Target, an MliC family protein from Paraglaciecola (possibly a single domain of it): MFRFHKKYILLIVSMVLTACGQSTEMTSEQEYYEVTYDCERGQPILVHFYKEQELAELIREGQVTELKQEPSASGYYYTNMKVSIRGKGNELTLEIGRMAAITCRAR

Starting binder, a 126-residue nanobody: EVQLVESGGGLVQPGGSLRLSCAASGRTFSDSALAWFRQAPGQEREFVAGITRTGRVKLYADSVRGRFTNSRDNSKNTLYLQMNSLRAEDTAVYYCAAMSDRNTGTLDDGDFYDYWGQGTLVTVSS

Folding the sequences together gives this model.
Amino acid sequence: MFRFHKKYILLIVSMVLTACGQSTEMTSEQEYYEVTYDCERGQPILVHFYKEQELAELIREGQVTELKQEPSASGYYYTNMKVSIRGKGNELTLEIGRMAAITCRAR
Amino acid sequence: EVQLVESGGGLVQPGGSLRLSCAASGRTFSDSALAWFRQAPGQEREFVAGITRTGRVKLYADSVRGRFTNSRDNSKNTLYLQMNSLRAEDTAVYYCAAMSDRNTGTLDDGDFYDYWGQGTLVTVSS
Repeated sequence: MFRFHKKYILLIVSMVLTACGQSTEMTSEQEYYEVTYDCERGQPILVHFYKEQELAELIREGQVTELKQEPSASGYYYTNMKVSIRGKGNELTLEIGRMAAITCRAR
Repeated sequence: EVQLVESGGGLVQPGGSLRLSCAASGRTFSDSALAWFRQAPGQEREFVAGITRTGRVKLYADSVRGRFTNSRDNSKNTLYLQMNSLRAEDTAVYYCAAMSDRNTGTLDDGDFYDYWGQGTLVTVSS
């Protein structure tokens, strides 16, 4: 597990109780791992992995892309109609449409 | 299927504020990425603001960053857009959009959104 920073999302739901003037917030937590990768081409990318939800969020060059996990013989594979990330250890391969694959390494 | 209904549009002066709502009927929003798009007369539809299904990541068009705030309330199946410091250039029909619960994609790419509202008109004029 390289350079993973285990983080939790606190979802805050505010409820205003006018009789008392008090706000009550409900919080839930989602476990995810955040990894920054340096890529052979382009700017660094940031990936949030939600392993239990089988979802990844790819933040790249001002864009945010959601990806779903798919079966892989080794490592992980997250994809949608146009974008995929695949990797193991500290390597990630990024594919966008028909562009040449980009190799990235975890910081 | 999801049906989306926008509300809250209207006439507002430059520098003013307006809050748009998008209510879903049918299925819930809870597992869908959501976005606002807008279209001015004679222009192509453009991305305004998006939020991932987790709620963790938000994306804004450069033209609205710092002025608009996108938020979601899954308990009410509602997406909101708070628009502050409005300008004449913000005049457009605003559309709410949602991805299906099986569809994932890039937040600012309209091709990934399966459900669209009918739109609500925002006019910014003196």

The site lay mostly on the target's β-strands. The nanobody's CDR2 rested against target Y32, H48, Y50, L55, E57 and I59, while CDR3 ran along target Q63 to K68, pairing backbone to backbone with V64 and E66, and also reached K82. Numbering is sequential along each chain and follows no antibody scheme. Nothing here was measured; every structure and outcome is a prediction.

The first design combined R53→S and L59→Y in CDR2 with D101→F and R102→M in CDR3. Were the binder to take these on, the predicted result would be a large loss of binding. R53 had lain against target L55 and formed a salt bridge with E66, which serine cannot do. That was a plausible cause, but the edits came together and no reliable pose emerged. The starting sequence remained the baseline.

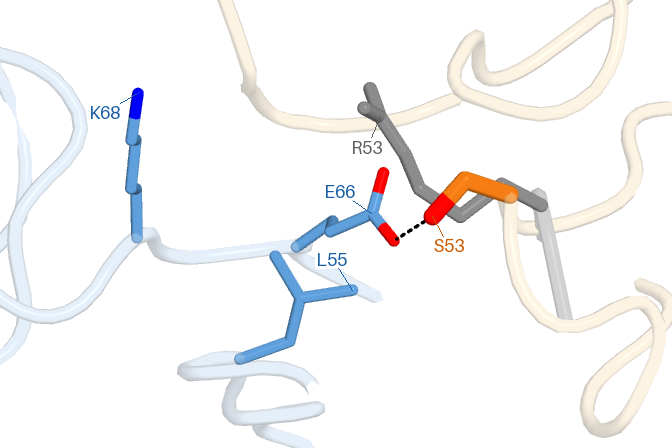
R53→S near target L55, E66 and K68, with the old side chain in gray, the new one in orange and target residues in blue. In every panel, a dashed line is a polar contact in that particular model; the discussion ignores those that don't recur across predictions.

With R102→A alone, the complex was predicted to bind about as tightly as the baseline. This CDR3 residue hydrogen-bonded to target K68 through its backbone, and alanine did the same, so the arginine side chain seemed to add little. The edit was not kept.

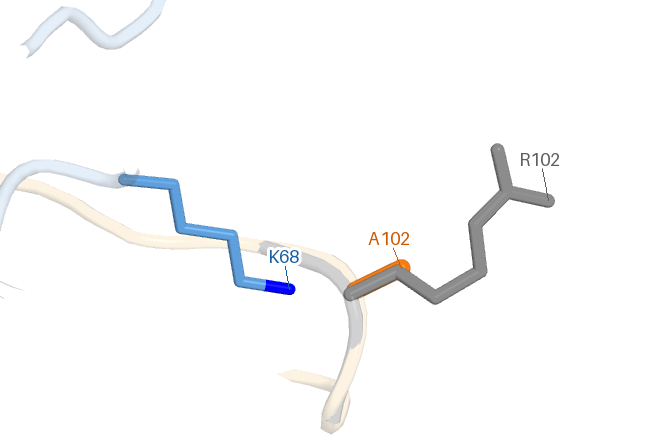
R102→A beside target K68.

Next came L59→I with G105→T, and the computed verdict was strongly destabilizing. L59 had rested on target V64, and G105 in CDR3 had made a backbone hydrogen bond with target E66. Glycine fits tight spaces and backbone angles that a branched residue may not, though without a trustworthy pose that was only a guess.

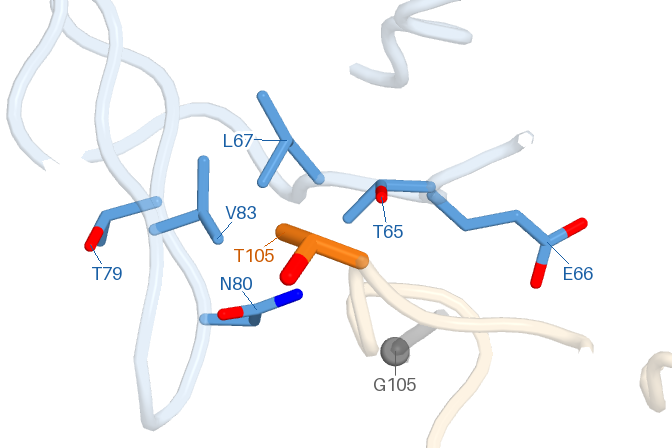
G105→T laid onto the baseline pose, near target T65, E66, L67 and N80.

Giving CDR3 T104→P and T106→R was predicted to leave binding about unchanged. Proline lost threonine's hydrogen bond to the target E66 backbone but reached target N80. Arginine lay against target T65 without the former hydrogen bond, and binder D109 lost its salt bridge to target K82. The changes may have offset each other, and the baseline stayed.

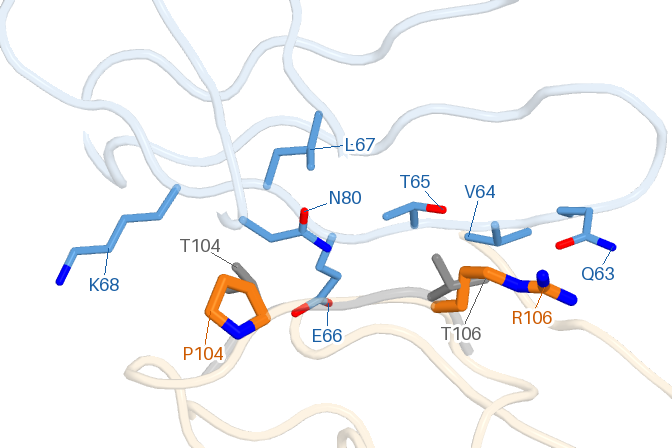
T104→P and T106→R along target Q63 to K68 and N80.

The L107→T complex was predicted to bind less tightly than the baseline. This CDR3 position kept its backbone pairing with target V64 and even added a hydrogen bond there, while the D109 salt bridge to target K82 disappeared. Leucine's larger nonpolar side chain probably suited the valine better than a small polar one did.

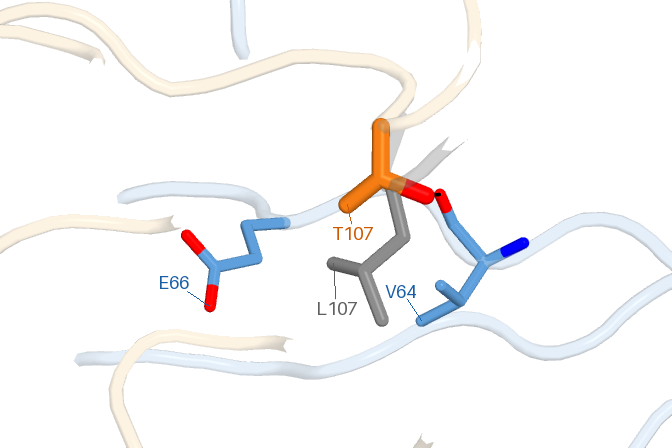
L107→T beside target V64 and E66.

For A33→R in CDR1, together with R53→Y, T104→E and G105→E, the prediction was heavily destabilizing. No dependable pose was found. The edits removed the arginine that paired with target E66 and put acidic side chains near that same glutamate, so charge repulsion and crowding at binder position 105 were both possible causes.

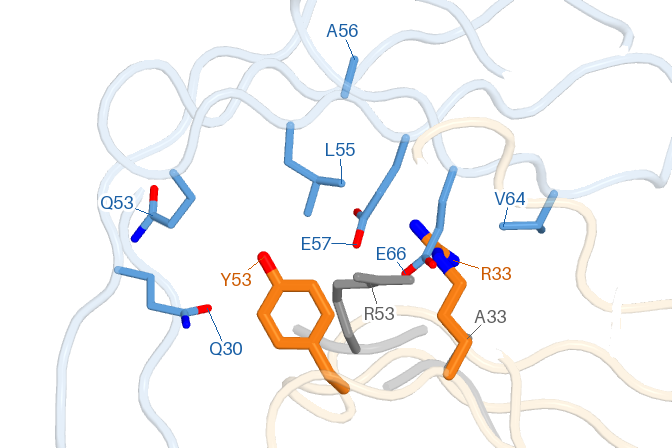
R53→Y and A33→R laid onto the baseline pose, near target L55, E57 and E66.

Were the binder to carry T52→I, L59→G, T104→Y and L107→Y, it would be expected to lose much of its binding. Isoleucine could not supply the hydrogen bond from CDR2's T52 to target E57, and both leucines that had covered target V64 were gone. The complex could not be placed with confidence, so the individual effects stayed unknown.

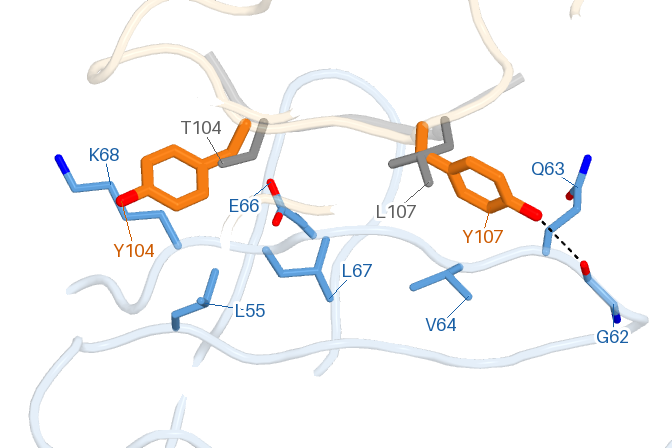
T104→Y and L107→Y near target L55, V64, E66 and K68.

The design with T104→S and G105→T was modelled as binding far less tightly than the baseline, again without a credible pose. Serine retains the kind of hydroxyl that T104 had offered the target E66 backbone, which made the loss of glycine the likelier problem.

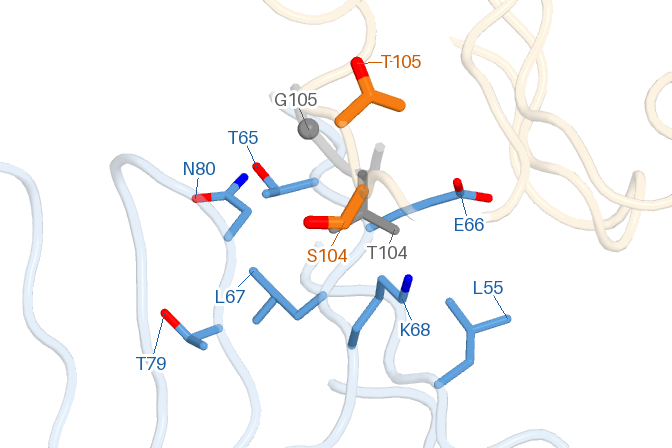
T104→S and G105→T near target T65 to K68 and N80.

G105→H with F112→Q drew a computed verdict of strongly destabilizing. Histidine put a ring where CDR3 ran close to the target backbone, and glutamine replaced a phenylalanine that had leaned on target K82. No clear pose emerged to separate the two, but the result fitted the other designs that replaced G105.

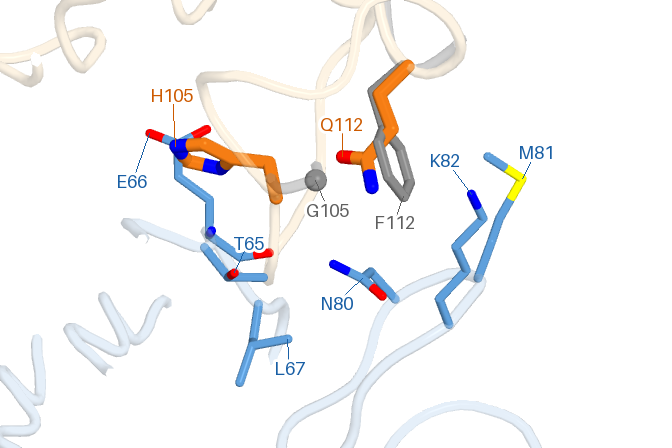
G105→H and F112→Q laid onto the baseline pose, near target E66, N80 and K82.

With T104→W on its own, the predicted result was an improvement in binding. Threonine had touched target E66 and K68 and hydrogen-bonded to the E66 backbone. Tryptophan gave up that bond but spread across L55, E66, L67 and K68, and its backbone bonded to target N80. The broad ring apparently covered enough surface to outweigh the loss of target K82 contacts by binder D109 and F112. This design became the baseline.

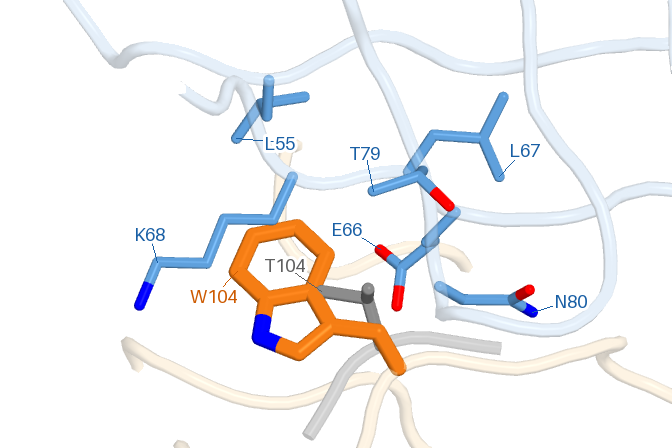
T104→W among target L55, E66, L67, K68 and N80.

On this new background, L107→T gave a complex predicted to bind far less tightly. The backbone pairing with target V64 survived, binder V57 lost touch with target I59, and a few contacts appeared elsewhere. These modest shifts did not explain the size of the drop, but leucine had now been favored over threonine on both backgrounds.

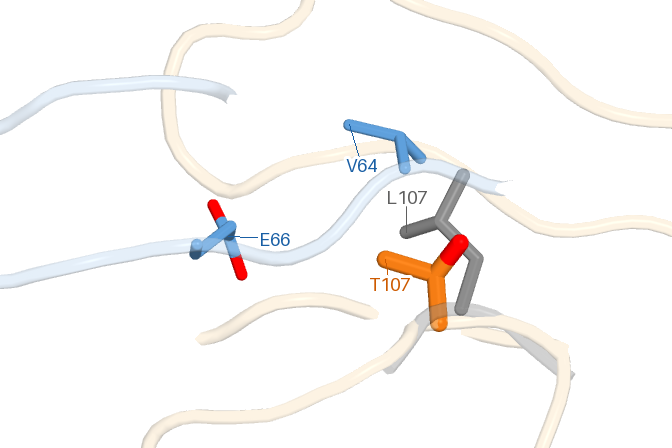
L107→T next to target V64 and E66.

The next design carried T52→V, R56→K and L59→E in CDR2 and D108→F in CDR3, and it was computed to be destabilizing. Valine kept threonine's shape but lost the hydrogen bond to target E57. Lysine only grazed the surface where arginine had lain against target K7, Y32 and Y50. Glutamate bonded to the target V64 backbone and phenylalanine met target Q63, but those gains apparently did not cover the losses.

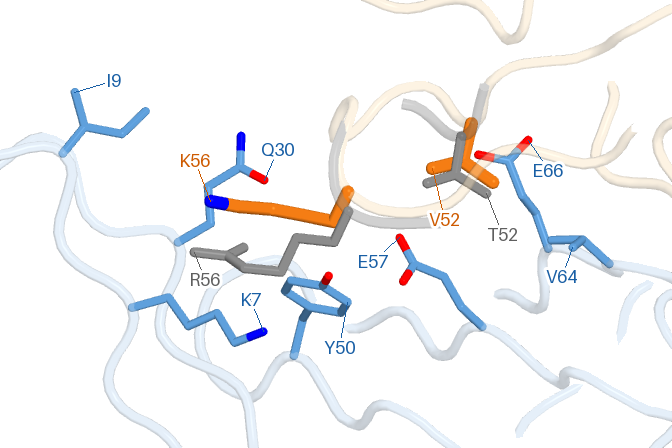
R56→K and T52→V near target K7, Q30, Y50, E57 and E66.

Taking on S100→T and W104→T would, by prediction, cost the binder some of its binding. Position 100 in CDR3 had no lasting target contact either way. Threonine at 104 recovered its hydrogen bond to the target E66 backbone but no longer reached L55 or L67, which supported the idea that tryptophan's coverage was worth more than that bond.

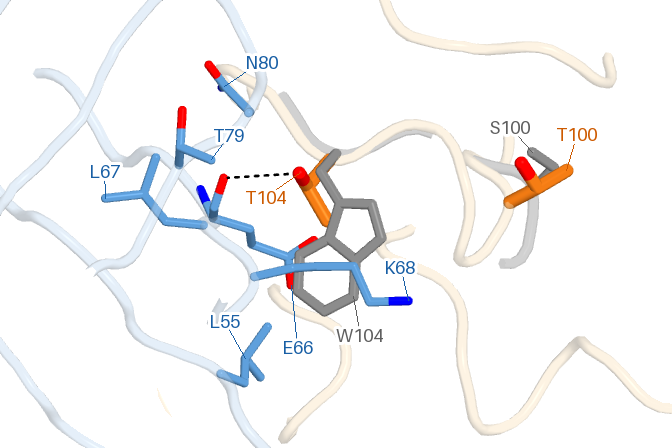
W104→T and S100→T, with target L55, E66, L67, K68 and N80.

The complex with T52→F and V57→T was predicted to bind much less tightly than the baseline, and its pose was unresolved. In CDR2, T52 had sat against target E57 and E66, and V57 against target E57, I59 and V64. A phenyl ring between those glutamates would add bulk and remove a hydrogen bond, making it the more suspect edit.

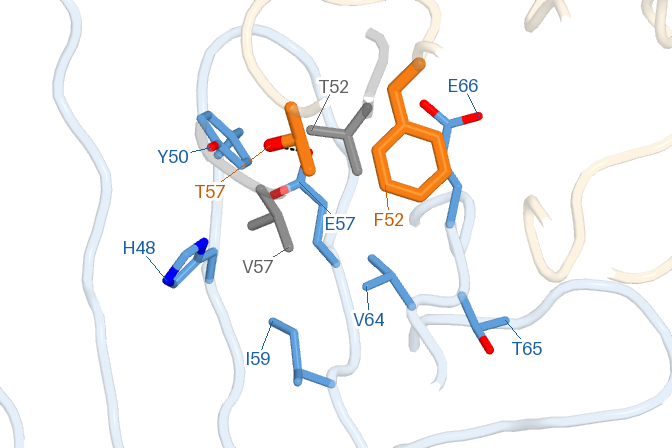
T52→F and V57→T near target E57, I59, V64 and E66.

For W104→V with T106→G, the modelled verdict was sharply destabilizing. Valine still touched target E66 to K68 and N80 but fell short of L55. Glycine lost T106's hydrogen bond to target T65 and its contact with Q63. Binder D109 regained its salt bridge to target K82, which seemed poor compensation for trimming both CDR3 side chains.

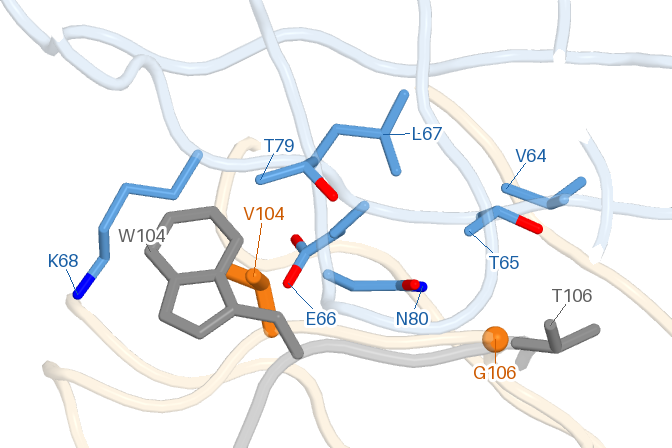
W104→V and T106→G along target V64 to K68 and N80.

Were CDR2 to take on R56→N and V57→T, the expected result would be better binding. Asparagine exchanged arginine's contacts with target K7, Y32 and Y50 for a hydrogen bond to Y50, and it removed a positive charge from near K7. Threonine still lay against target I59 and V64 while adding hydrogen bonds to H48 and E57. Either edit could have helped, and both went into the new baseline.

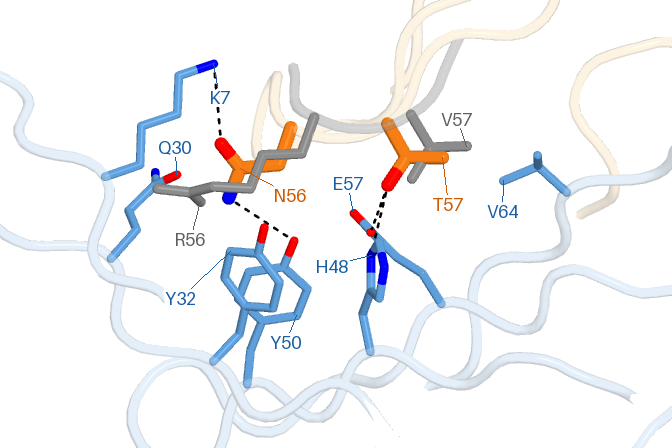
R56→N and V57→T near target K7, Y32, H48, Y50, E57 and V64.

The design with T57→V, L59→Q, M99→I and F112→Y was predicted to bind more tightly than that baseline. Valine gave up threonine's hydrogen bonds but kept the contact with target I59 and V64. Leucine 59 had by now only skimmed the target, whereas glutamine lay against Q63 and bonded to the V64 backbone. Binder D108 also gained a hydrogen bond to target Q63. In CDR3, I99 had no steady contact and Y112 only brushed target N80 and K82. Glutamine was the most visible explanation, though it was never tested alone, and all four edits were carried forward.

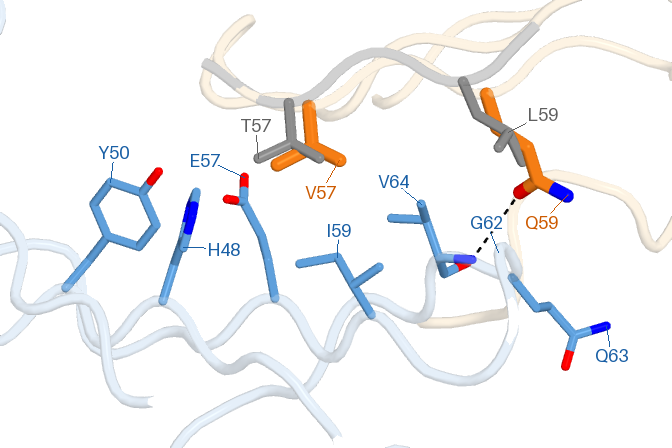
T57→V and L59→Q near target H48, E57, I59, Q63 and V64.

T54→A, G55→R, N56→H and Q59→F, all in CDR2, were together computed to be strongly destabilizing. Alanine lost T54's hydrogen bonds to target Y50 and E57, and histidine lost those N56 now made to target K7, Q30 and Y50. Phenylalanine could not bond to the target V64 backbone, and arginine hardly reached the target. The new rings did make contact, but that seemed a poor substitute for the polar network.

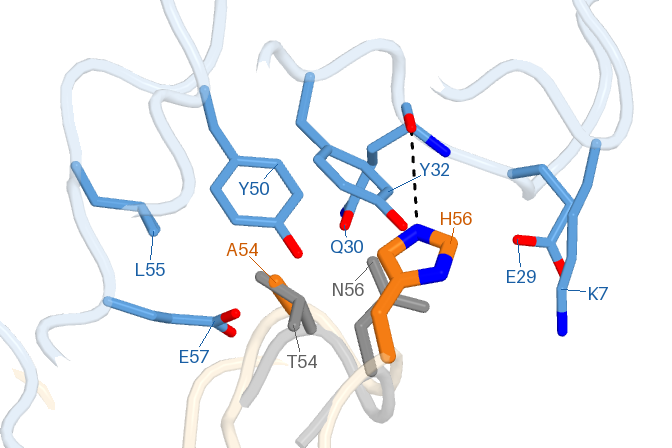
N56→H and T54→A near target K7, Q30, Y32, Y50 and E57.

With G55→R, V57→F, W104→E and G105→Y, the predicted result was a large loss of binding. The pose shifted: tyrosine 105 paired with the backbone of target V64 instead of E66, and binder N103 took over the E66 pairing. Glutamate 104 formed a salt bridge with target K82, away from the patch tryptophan had covered. Phenylalanine lay on target L46 and I59, arginine 55 stayed marginal, and binder R53 lost contact with target L55. CDR3 appeared to have slipped along the strand into a poorer fit.

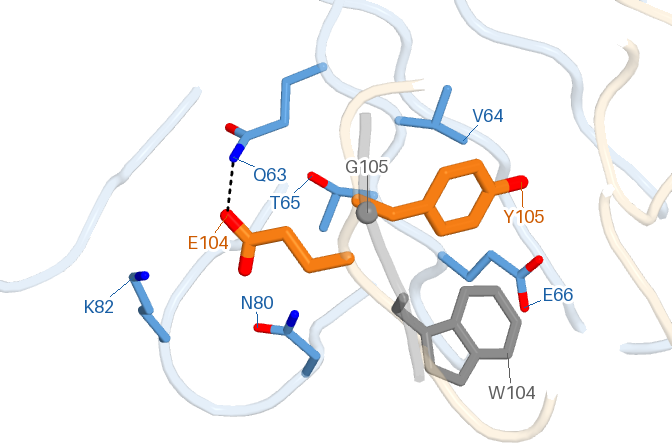
W104→E and G105→Y, with the old binder laid onto the new pose, near target Q63 to E66, N80 and K82.

The best design overall differed from the start by R56→N, L59→Q, M99→I, T104→W and F112→Y, with position 57 back at valine. It was predicted to bind far better than the starting nanobody, with a confidently modelled interface.

Final binder: EVQLVESGGGLVQPGGSLRLSCAASGRTFSDSALAWFRQAPGQEREFVAGITRTGNVKQYADSVRGRFTNSRDNSKNTLYLQMNSLRAEDTAVYYCAAISDRNWGTLDDGDYYDYWGQGTLVTVSS

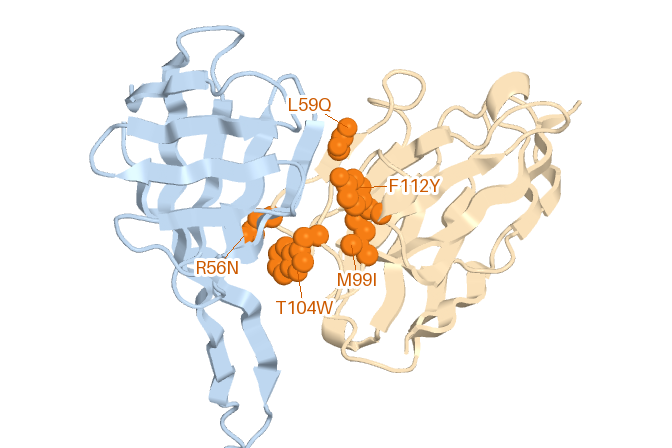
The whole final complex, with the target in pale blue, the binder in pale orange and the side chains that differ from the start as orange spheres.

For this target, the predictions favored a CDR3 that pairs with the backbone of target V64 and E66 through binder L107 and G105. Every design that replaced the glycine fared badly, although each had other edits too. The clearest single preferences were a large aromatic at binder 104, covering target L55 and E66 to K68, and leucine over threonine at 107. Binder T106 and D108 added hydrogen bonds to target T65 and Q63.

In CDR2, where the evidence came from combined edits, the predictions favored small hydroxyl side chains at 52 and 54 facing target E57, and arginine at 53 facing target E66. They also favored amides at 56 and 59, bonding to target K7, Q30 and Y50 and to the V64 backbone respectively, with a compact valine at 57 over target I59 and V64. The side chain of binder R102 and the salt bridge to target K82 looked dispensable. The changes to avoid, on these predictions, were adding a side chain at 105, shrinking W104 or L107, and trading CDR2's hydrogen-bonding residues for nonpolar or bulky ones.